# Reshaping a nanobody against an archaeal Lrp/AsnC regulator

The target is an Lrp/AsnC family transcriptional regulator from Archaea.

Target sequence: MTTKGLIGIKALDPDTVIDELEGKDEVVFVAKVDSLHDVVAFVEHENMKALSKFVFFTIRAIPGVKNTETTIMLDE

Starting nanobody, numbered sequentially rather than by an antibody scheme: QVQLVESGGGLVQAGGSLRLSCAASGFTSIPKAMAWYRQAPGKEREWVAAINSDGDFIKYADSVKGRFTISRDNAKNTVYLQMNSLKPEDTAVYYCYVRSSGYYWGQGTQVTVSA

Here is the predicted structure of the unmutated complex.
Amino acid sequence: MTTKGLIGIKALDPDTVIDELEGKDEVVFVAKVDSLHDVVAFVEHENMKALSKFVFFTIRAIPGVKNTETTIMLDE
Amino acid sequence: QVQLVESGGGLVQAGGSLRLSCAASGFTSIPKAMAWYRQAPGKEREWVAAINSDGDFIKYADSVKGRFTISRDNAKNTVYLQMNSLKPEDTAVYYCYVRSSGYYWGQGTQVTVSA
């Protein structure tokens, strides 16, 4: 069982964010968007703690990332 | 050998429907994600919809929400895009995208929506 999250990312250079995230096993997909955020990433982690660490230590550490917004996915 | 074969594109009048298919073969594991992108002449390729391996995470671009439906058949390793209520601004080449251990793109299928 994994924890799934949708991460909205505001970034100065969306292409850099995509390049950094595309290679990560935890990232299911990542795409540039033309909406409230610049990039959206779907991630899967073993638990909530691991997902939070990924957002803080990996995503937010990417140069030019201004803001992130995490939505945790619940069963539909 | 990895192979993506798109089909289902064509010419349709505004308000009509089309169903795109993309059959994926040659993958050694179930793809993490399958998605559709599109590119209109003179524009950048844009993301349209994505679905994960379990089918329990599905997301759409704002411009297509409520009109397009993505689905996948893991037994056939095929992703579909049901496009309803088509508009002229949906005119584009539609590309299948598969994320596995690498990133793979199809050749594209033309969708043309006339007024």

All structures and outcomes here are computed rather than measured, and real binding may differ.

## CDR2 and the strands around target K4 and F42

The first candidate carries D56I in CDR2, where the aspartate forms a salt bridge with target K4. The modelled interface deteriorates, and the nanobody no longer settles into a reliable position. Isoleucine cannot pair with the lysine's charge, and in this setting it apparently offers nothing to make up for that.

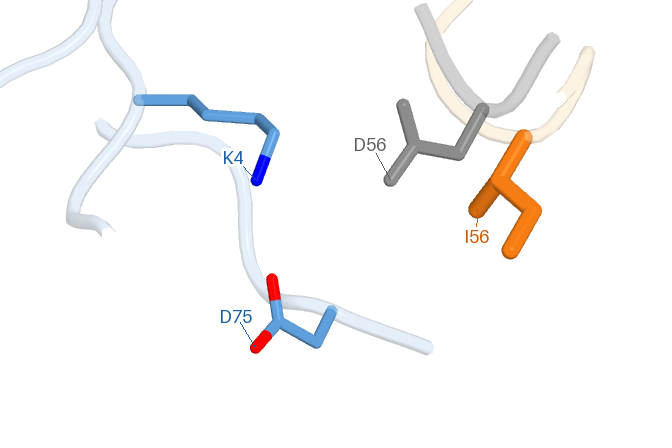
D56I beside target K4 and D75, with the old side chain in gray, the new one in orange and the target's residues in blue. Here and below, any dashes link polar atoms that lie close in one sampled model; only those that persist from model to model count as bonds in the text.

Again from the starting design, D56N is combined with K32G in CDR1. Binder D56 pairs with target K4, while binder K32 makes a salt bridge to target D25 and hydrogen bonds to its backbone. This time the modelled interface deteriorates sharply, leaving no dependable arrangement to inspect. Removing charge pairs on both loops is a plausible cause, though we cannot divide the cost between them.

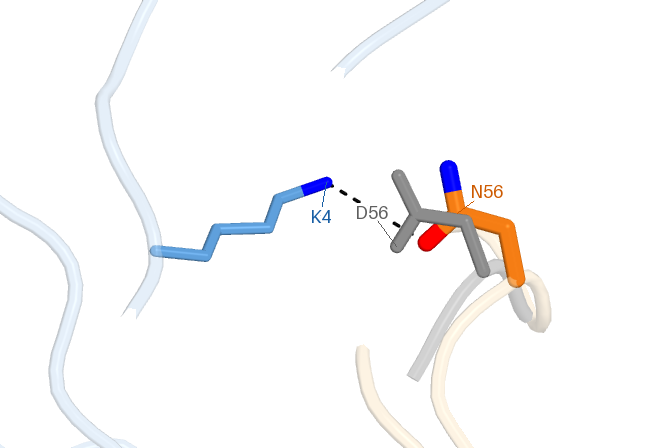
D56N next to target K4.

The next candidate pairs F57R in CDR2 with Y103L in CDR3. F57 rests against target L6, F42 and M73, and Y103 lies along target E22, hydrogen bonding to its backbone. The result is a large deterioration of the modelled interface, with the docking left uncertain. Arginine brings a charge to a greasy patch and leucine lacks tyrosine's hydroxyl, so either could be responsible.

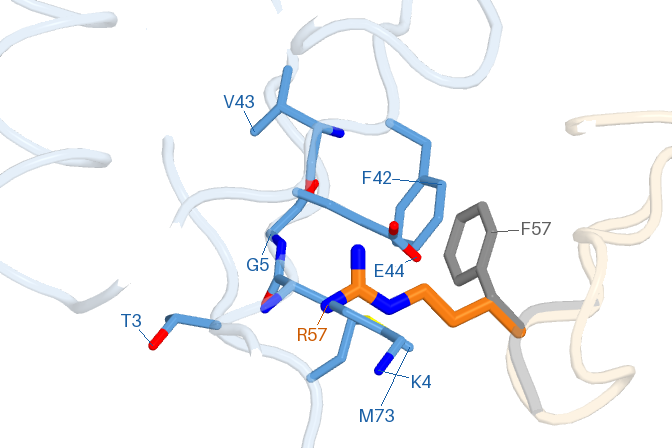
F57R among target K4, F42, E44 and M73, with the variant overlaid on the earlier design's pose.

F57L, on its own, puts a branched aliphatic side chain where the ring meets target L6, F42 and M73. The modelled interface improves, and this candidate becomes the current lead. The leucine keeps F42 and M73 and trades L6 for target K4 and G5. Elsewhere, binder W47 reaches target V40, binder N52 hydrogen bonds to target E44, and binder D54 forms a salt bridge with K4, although the bridge from framework E44 to target K32 is lost. A smaller hydrophobic residue probably lets CDR2 sit more snugly against the strands.

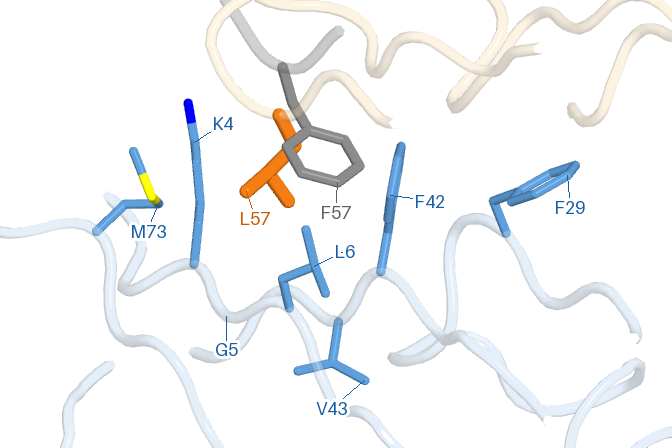
F57L with target K4, G5, L6, F42 and M73.

## CDR1, CDR3 and the stretch from target E22 to V28

In the current lead, binder K32 leans against target V28, and K32H replaces it with a shorter ring. The modelled interface deteriorates badly, and no trustworthy placement emerges. The V28 contact alone hardly explains so large an effect. Lysine's reach and charge may matter near target D25, its partner in the starting design, and a mostly neutral histidine would supply neither.

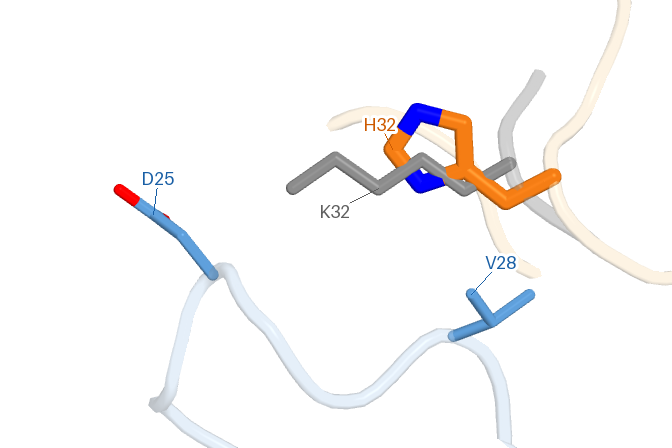
K32H near target D25 and V28.

R99Y alters a CDR3 arginine that only grazes target E22, K24, V27 and V28 in the current lead. Here too the modelled interface deteriorates severely, and the nanobody's position becomes unclear. Such light contacts do not account for that. In the starting design, though, R99 hydrogen bonds to the backbone of this stretch, so a flexible, positive hydrogen bond donor may suit it better than a stiff ring.

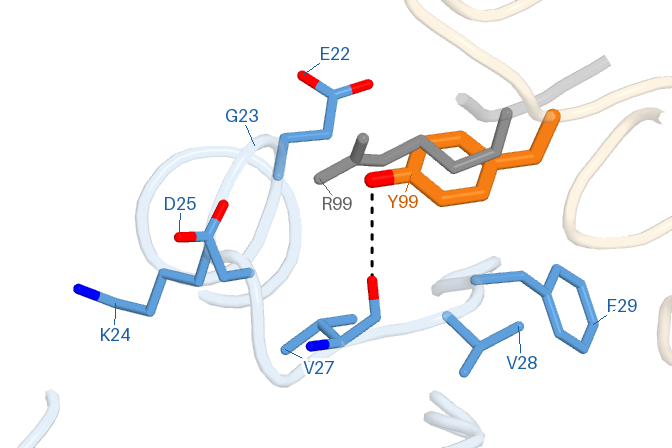
R99Y beside target E22, K24, D25, V27 and V28.

## CDR2 and the residues facing target F29

D56S and L57Y come together in the next candidate. D56 lies against target K4 and pairs with its charge, while L57 touches target K4, G5, F42 and M73. The modelled interface deteriorates steeply, with no settled complex. Tyrosine restores the bulk that F57L removed, which makes it a suspect, but serine also gives up the salt bridge.

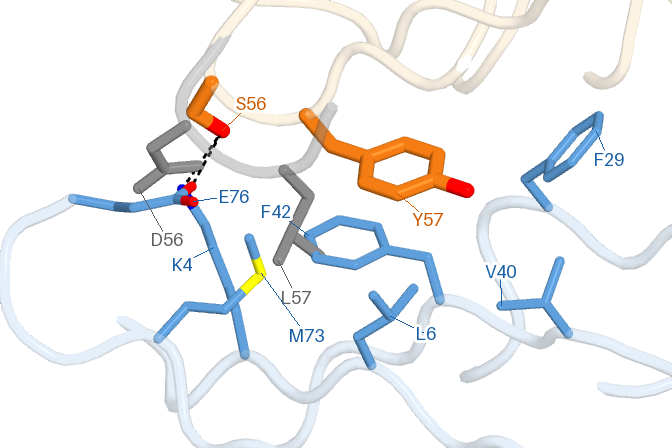
L57Y and D56S with target K4, L6, F42 and M73.

The same positions then take D56T and L57I, again replacing the aspartate paired with target K4 and the leucine on the F42 and M73 patch. The modelled interface is essentially unchanged, and the current lead stays. Isoleucine holds K4, F42 and M73, while threonine brushes K4, M73 and target D75. This suggests that 57 accepts another aliphatic residue of the same size, and that the charge at 56 is dispensable in this setting.

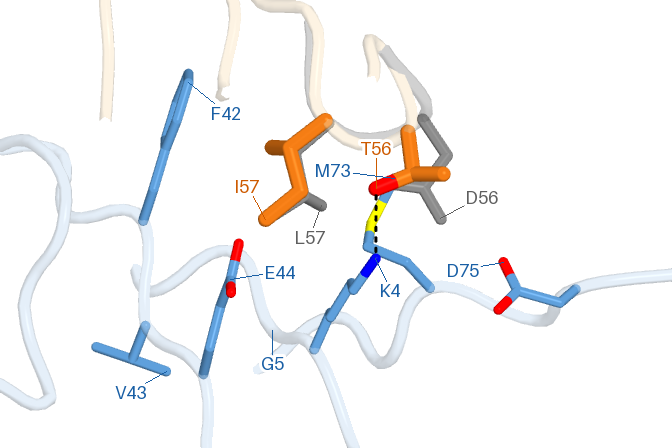
L57I and D56T with target K4, F42, M73 and D75.

Another candidate combines I51P in CDR2 with Y97I at the base of CDR3. I51 only skims target F42, whereas Y97 sits against target F29. A large deterioration of the modelled interface follows, and the docking cannot be trusted. Proline may distort the strand leading into CDR2, or isoleucine may fit poorly beside F29; the pair does not tell us which.

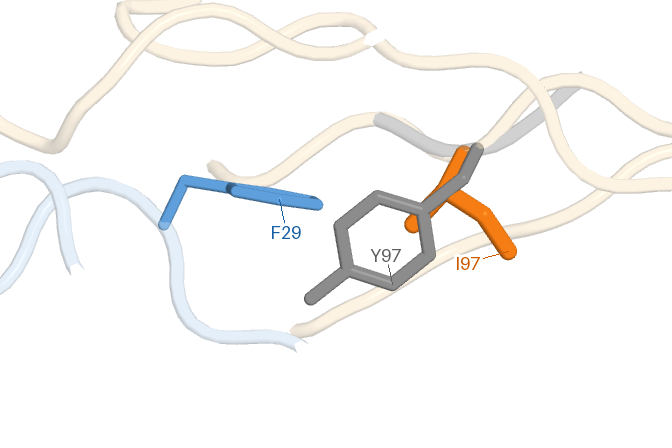
Y97I near target F29, with the variant superimposed on the earlier design's pose.

D54Y replaces the CDR2 aspartate that has formed a salt bridge with target K4 since F57L. The modelled interface holds steady, and the swap is not kept. Tyrosine makes only glancing contact with K4. The bridge seems expendable, perhaps because binder D56 is still there to pair with the same lysine.

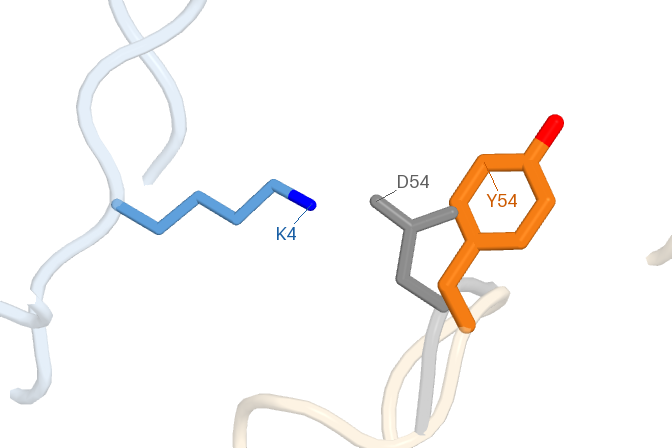
D54Y beside target K4.

A33V and A35V enlarge two CDR1 alanines, both in contact with target F29. The modelled interface deteriorates drastically, and the nanobody finds no convincing seat. The small alanines probably leave room for the phenylalanine ring, which a branched side chain at either position could crowd out.

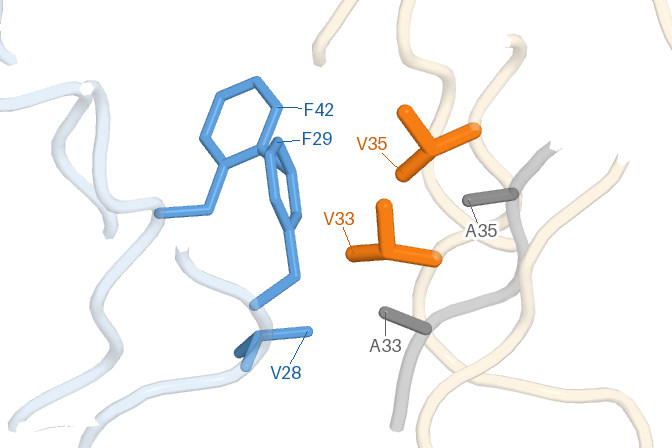
A33V and A35V with target V28, F29 and F42.

I51A trims the CDR2 isoleucine that lies at the edge of target F42. There is no real change in the modelled interface, so the current lead keeps its isoleucine. Alanine brushes F42 just as lightly, suggesting that this side chain contributes little to the contact.

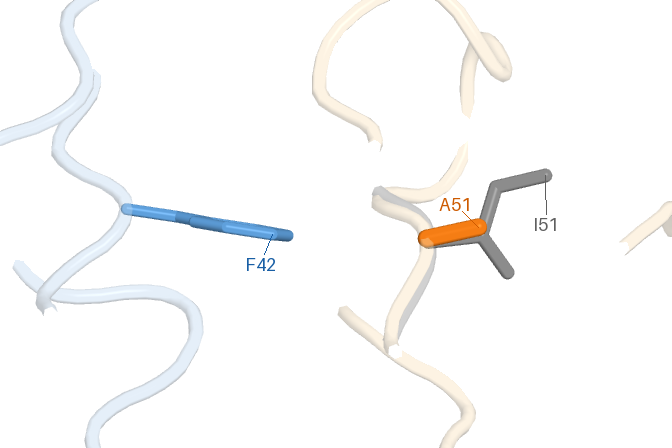
I51A near target F42.

## CDR2 along target K4, L6 and M73

L57Y returns, now alongside I58Y. L57 sits among target K4, G5, F42 and M73, and I58 makes only faint contact with target L6 and F42. The modelled interface deteriorates heavily, leaving the orientation unresolved. Both candidates with tyrosine at 57 fare poorly, consistent with limited space there, although neither tests it alone.

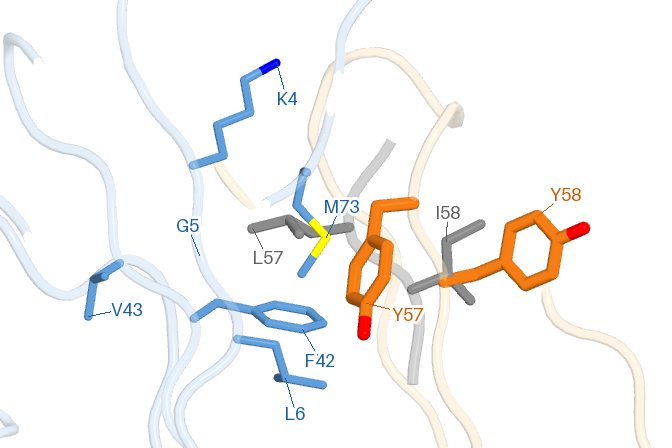
L57Y and I58Y with target K4, L6, F42 and M73.

S53R and L57Q change a CDR2 serine with no consistent target contact and the leucine nestled against target F42 and M73. Again the modelled interface deteriorates greatly, with no reliable docking. Glutamine puts a polar amide on a hydrophobic patch, and arginine adds positive charge to a loop facing target K4. Either or both may be at fault.

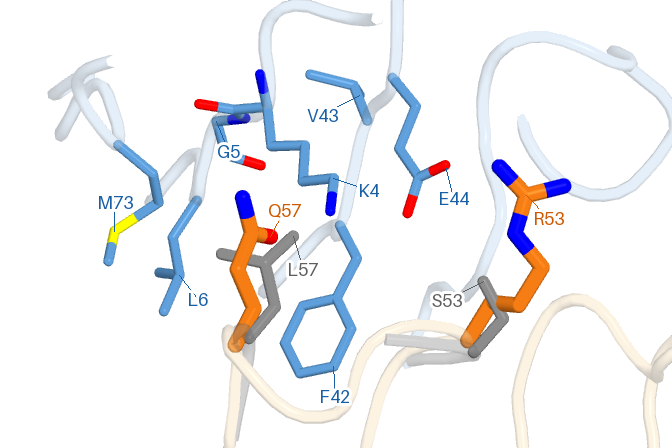
L57Q and S53R with target K4, F42, E44 and M73, the variant laid over the earlier design's pose.

D56I is now tried with leucine at 57, removing the aspartate that rests on target K4 and pairs with it. The modelled interface improves, making this the current lead. I56 lies against target K4, M73 and D75. Binder D54 adds close contact with K4, and L57 picks up target L6 as binder K59 lets go of it.

The same swap did harm in the starting design, and the only sequence difference is F57L. Probably the reseated loop, with D54 now serving the lysine's charge, frees 56 to cover the methionine and the lysine's hydrocarbon stem. A swap's value can depend on its neighbour.

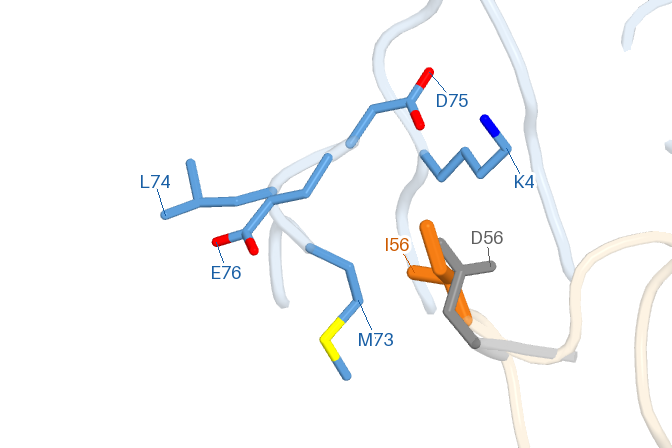
D56I with target K4, M73, L74 and D75.

L57W brings the largest aromatic side chain to a position now touching target K4, G5, L6, F42 and M73. The modelled interface deteriorates dramatically, and no well-defined complex remains. As a single swap, this is clearer evidence than the tyrosine pairs: the site appears to want hydrophobicity without much bulk.

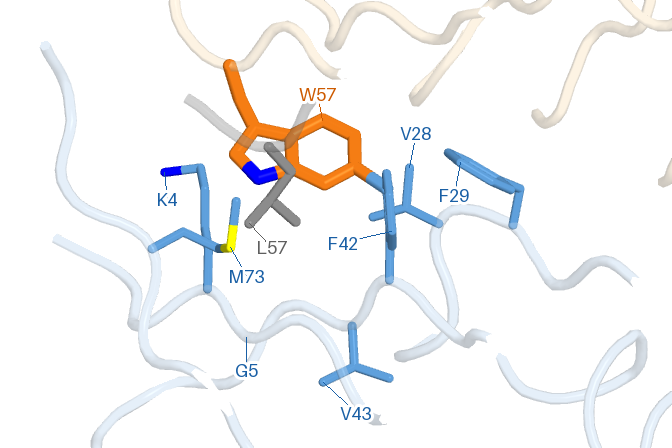
L57W among target K4, G5, F42 and M73.

## The flanks of target F29 and F42

K59H in CDR2 is combined with Y97R in CDR3. K59 lies against target F42, and Y97 against target F29. With both swaps the modelled interface improves, and the candidate takes over as the current lead. H59 touches target L6, V40 and F42, while R97 forms a salt bridge with target E22. Binder Y103 gains contact with F29 but loses its hydrogen bond to the E22 backbone, and L57 releases L6.

A compact ring plausibly suits the hydrophobic strands better than lysine, and arginine complements the glutamate while Y103 takes over at F29. Neither swap is tested alone, so the credit stays with the pair.

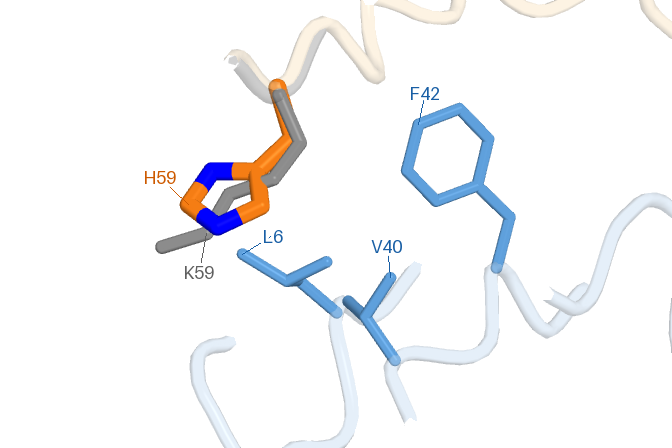
K59H with target L6, V40 and F42.

Y103N shortens the CDR3 tyrosine that now lies against target E22 and F29 and hydrogen bonds to the backbone of target V30. The modelled interface deteriorates, and the tyrosine stays. Asparagine hydrogen bonds to E22, while binder R97 picks up the F29 contact and the bond to V30. Those replacements apparently do not match the broad surface of an aromatic ring.

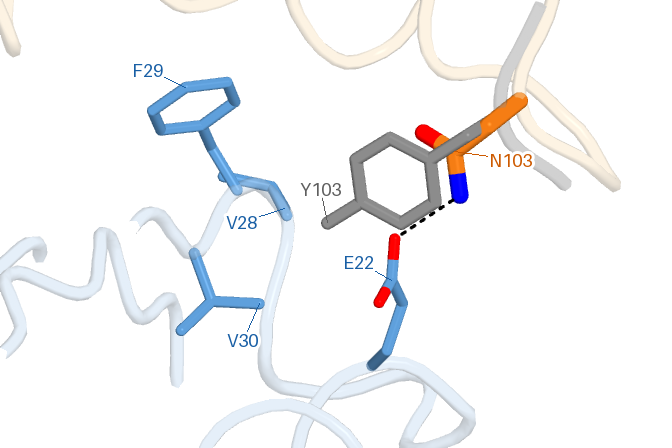
Y103N with target E22, F29 and V30.

## The interface as a whole

The best design overall carries F57L, D56I, K59H and Y97R. Its modelled interface is greatly improved over the start, though the prediction is only moderately confident.

Final sequence: QVQLVESGGGLVQAGGSLRLSCAASGFTSIPKAMAWYRQAPGKEREWVAAINSDGILIHYADSVKGRFTISRDNAKNTVYLQMNSLKPEDTAVYYCRVRSSGYYWGQGTQVTVSA

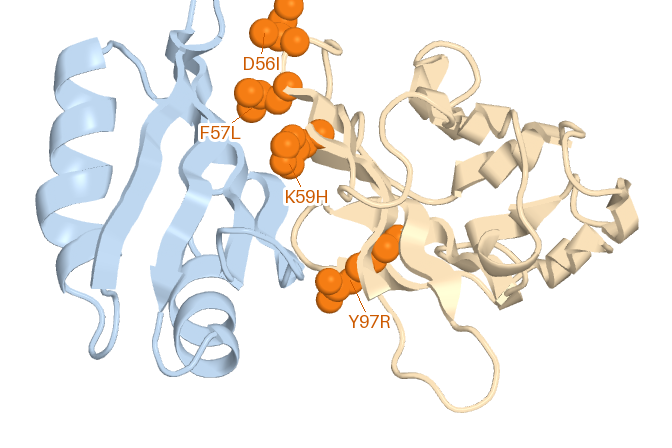
The whole final complex, with the target in pale blue, the binder in pale orange and the side chains that differ from the start as orange spheres.

The predictions favor a binder that covers the target's hydrophobic strands with side chains of the right size. Target F29 is surrounded by binder A33, A35, Y37, W47, A50 and Y103. Small residues at 33 and 35 and an aromatic ring at 103 are preferred, while W47, never varied, also spans target A31, V33 and V40.

On the patch around target F42 and M73, the predictions favor a medium aliphatic residue at binder 57, ideally leucine. With that in place, isoleucine suits 56, and histidine at 59 works in the company of R97.

Around the rim, the favored design offers complementary charges and hydrogen bonds: binder D54 to target K4, K32 to target D25, R97 to target E22, and R99 to the backbone of target V27. Binder K32 and R99 look worth keeping even when their contacts seem slight, whereas 51 and 54 have some latitude.

The predictions argue against large rings at binder 57, enlarging both CDR1 alanines, shortening Y103, and removing the charge at 56 while 57 is still phenylalanine. Polar or charged residues at 57 and proline at 51 also look risky, though they appear only in combined swaps.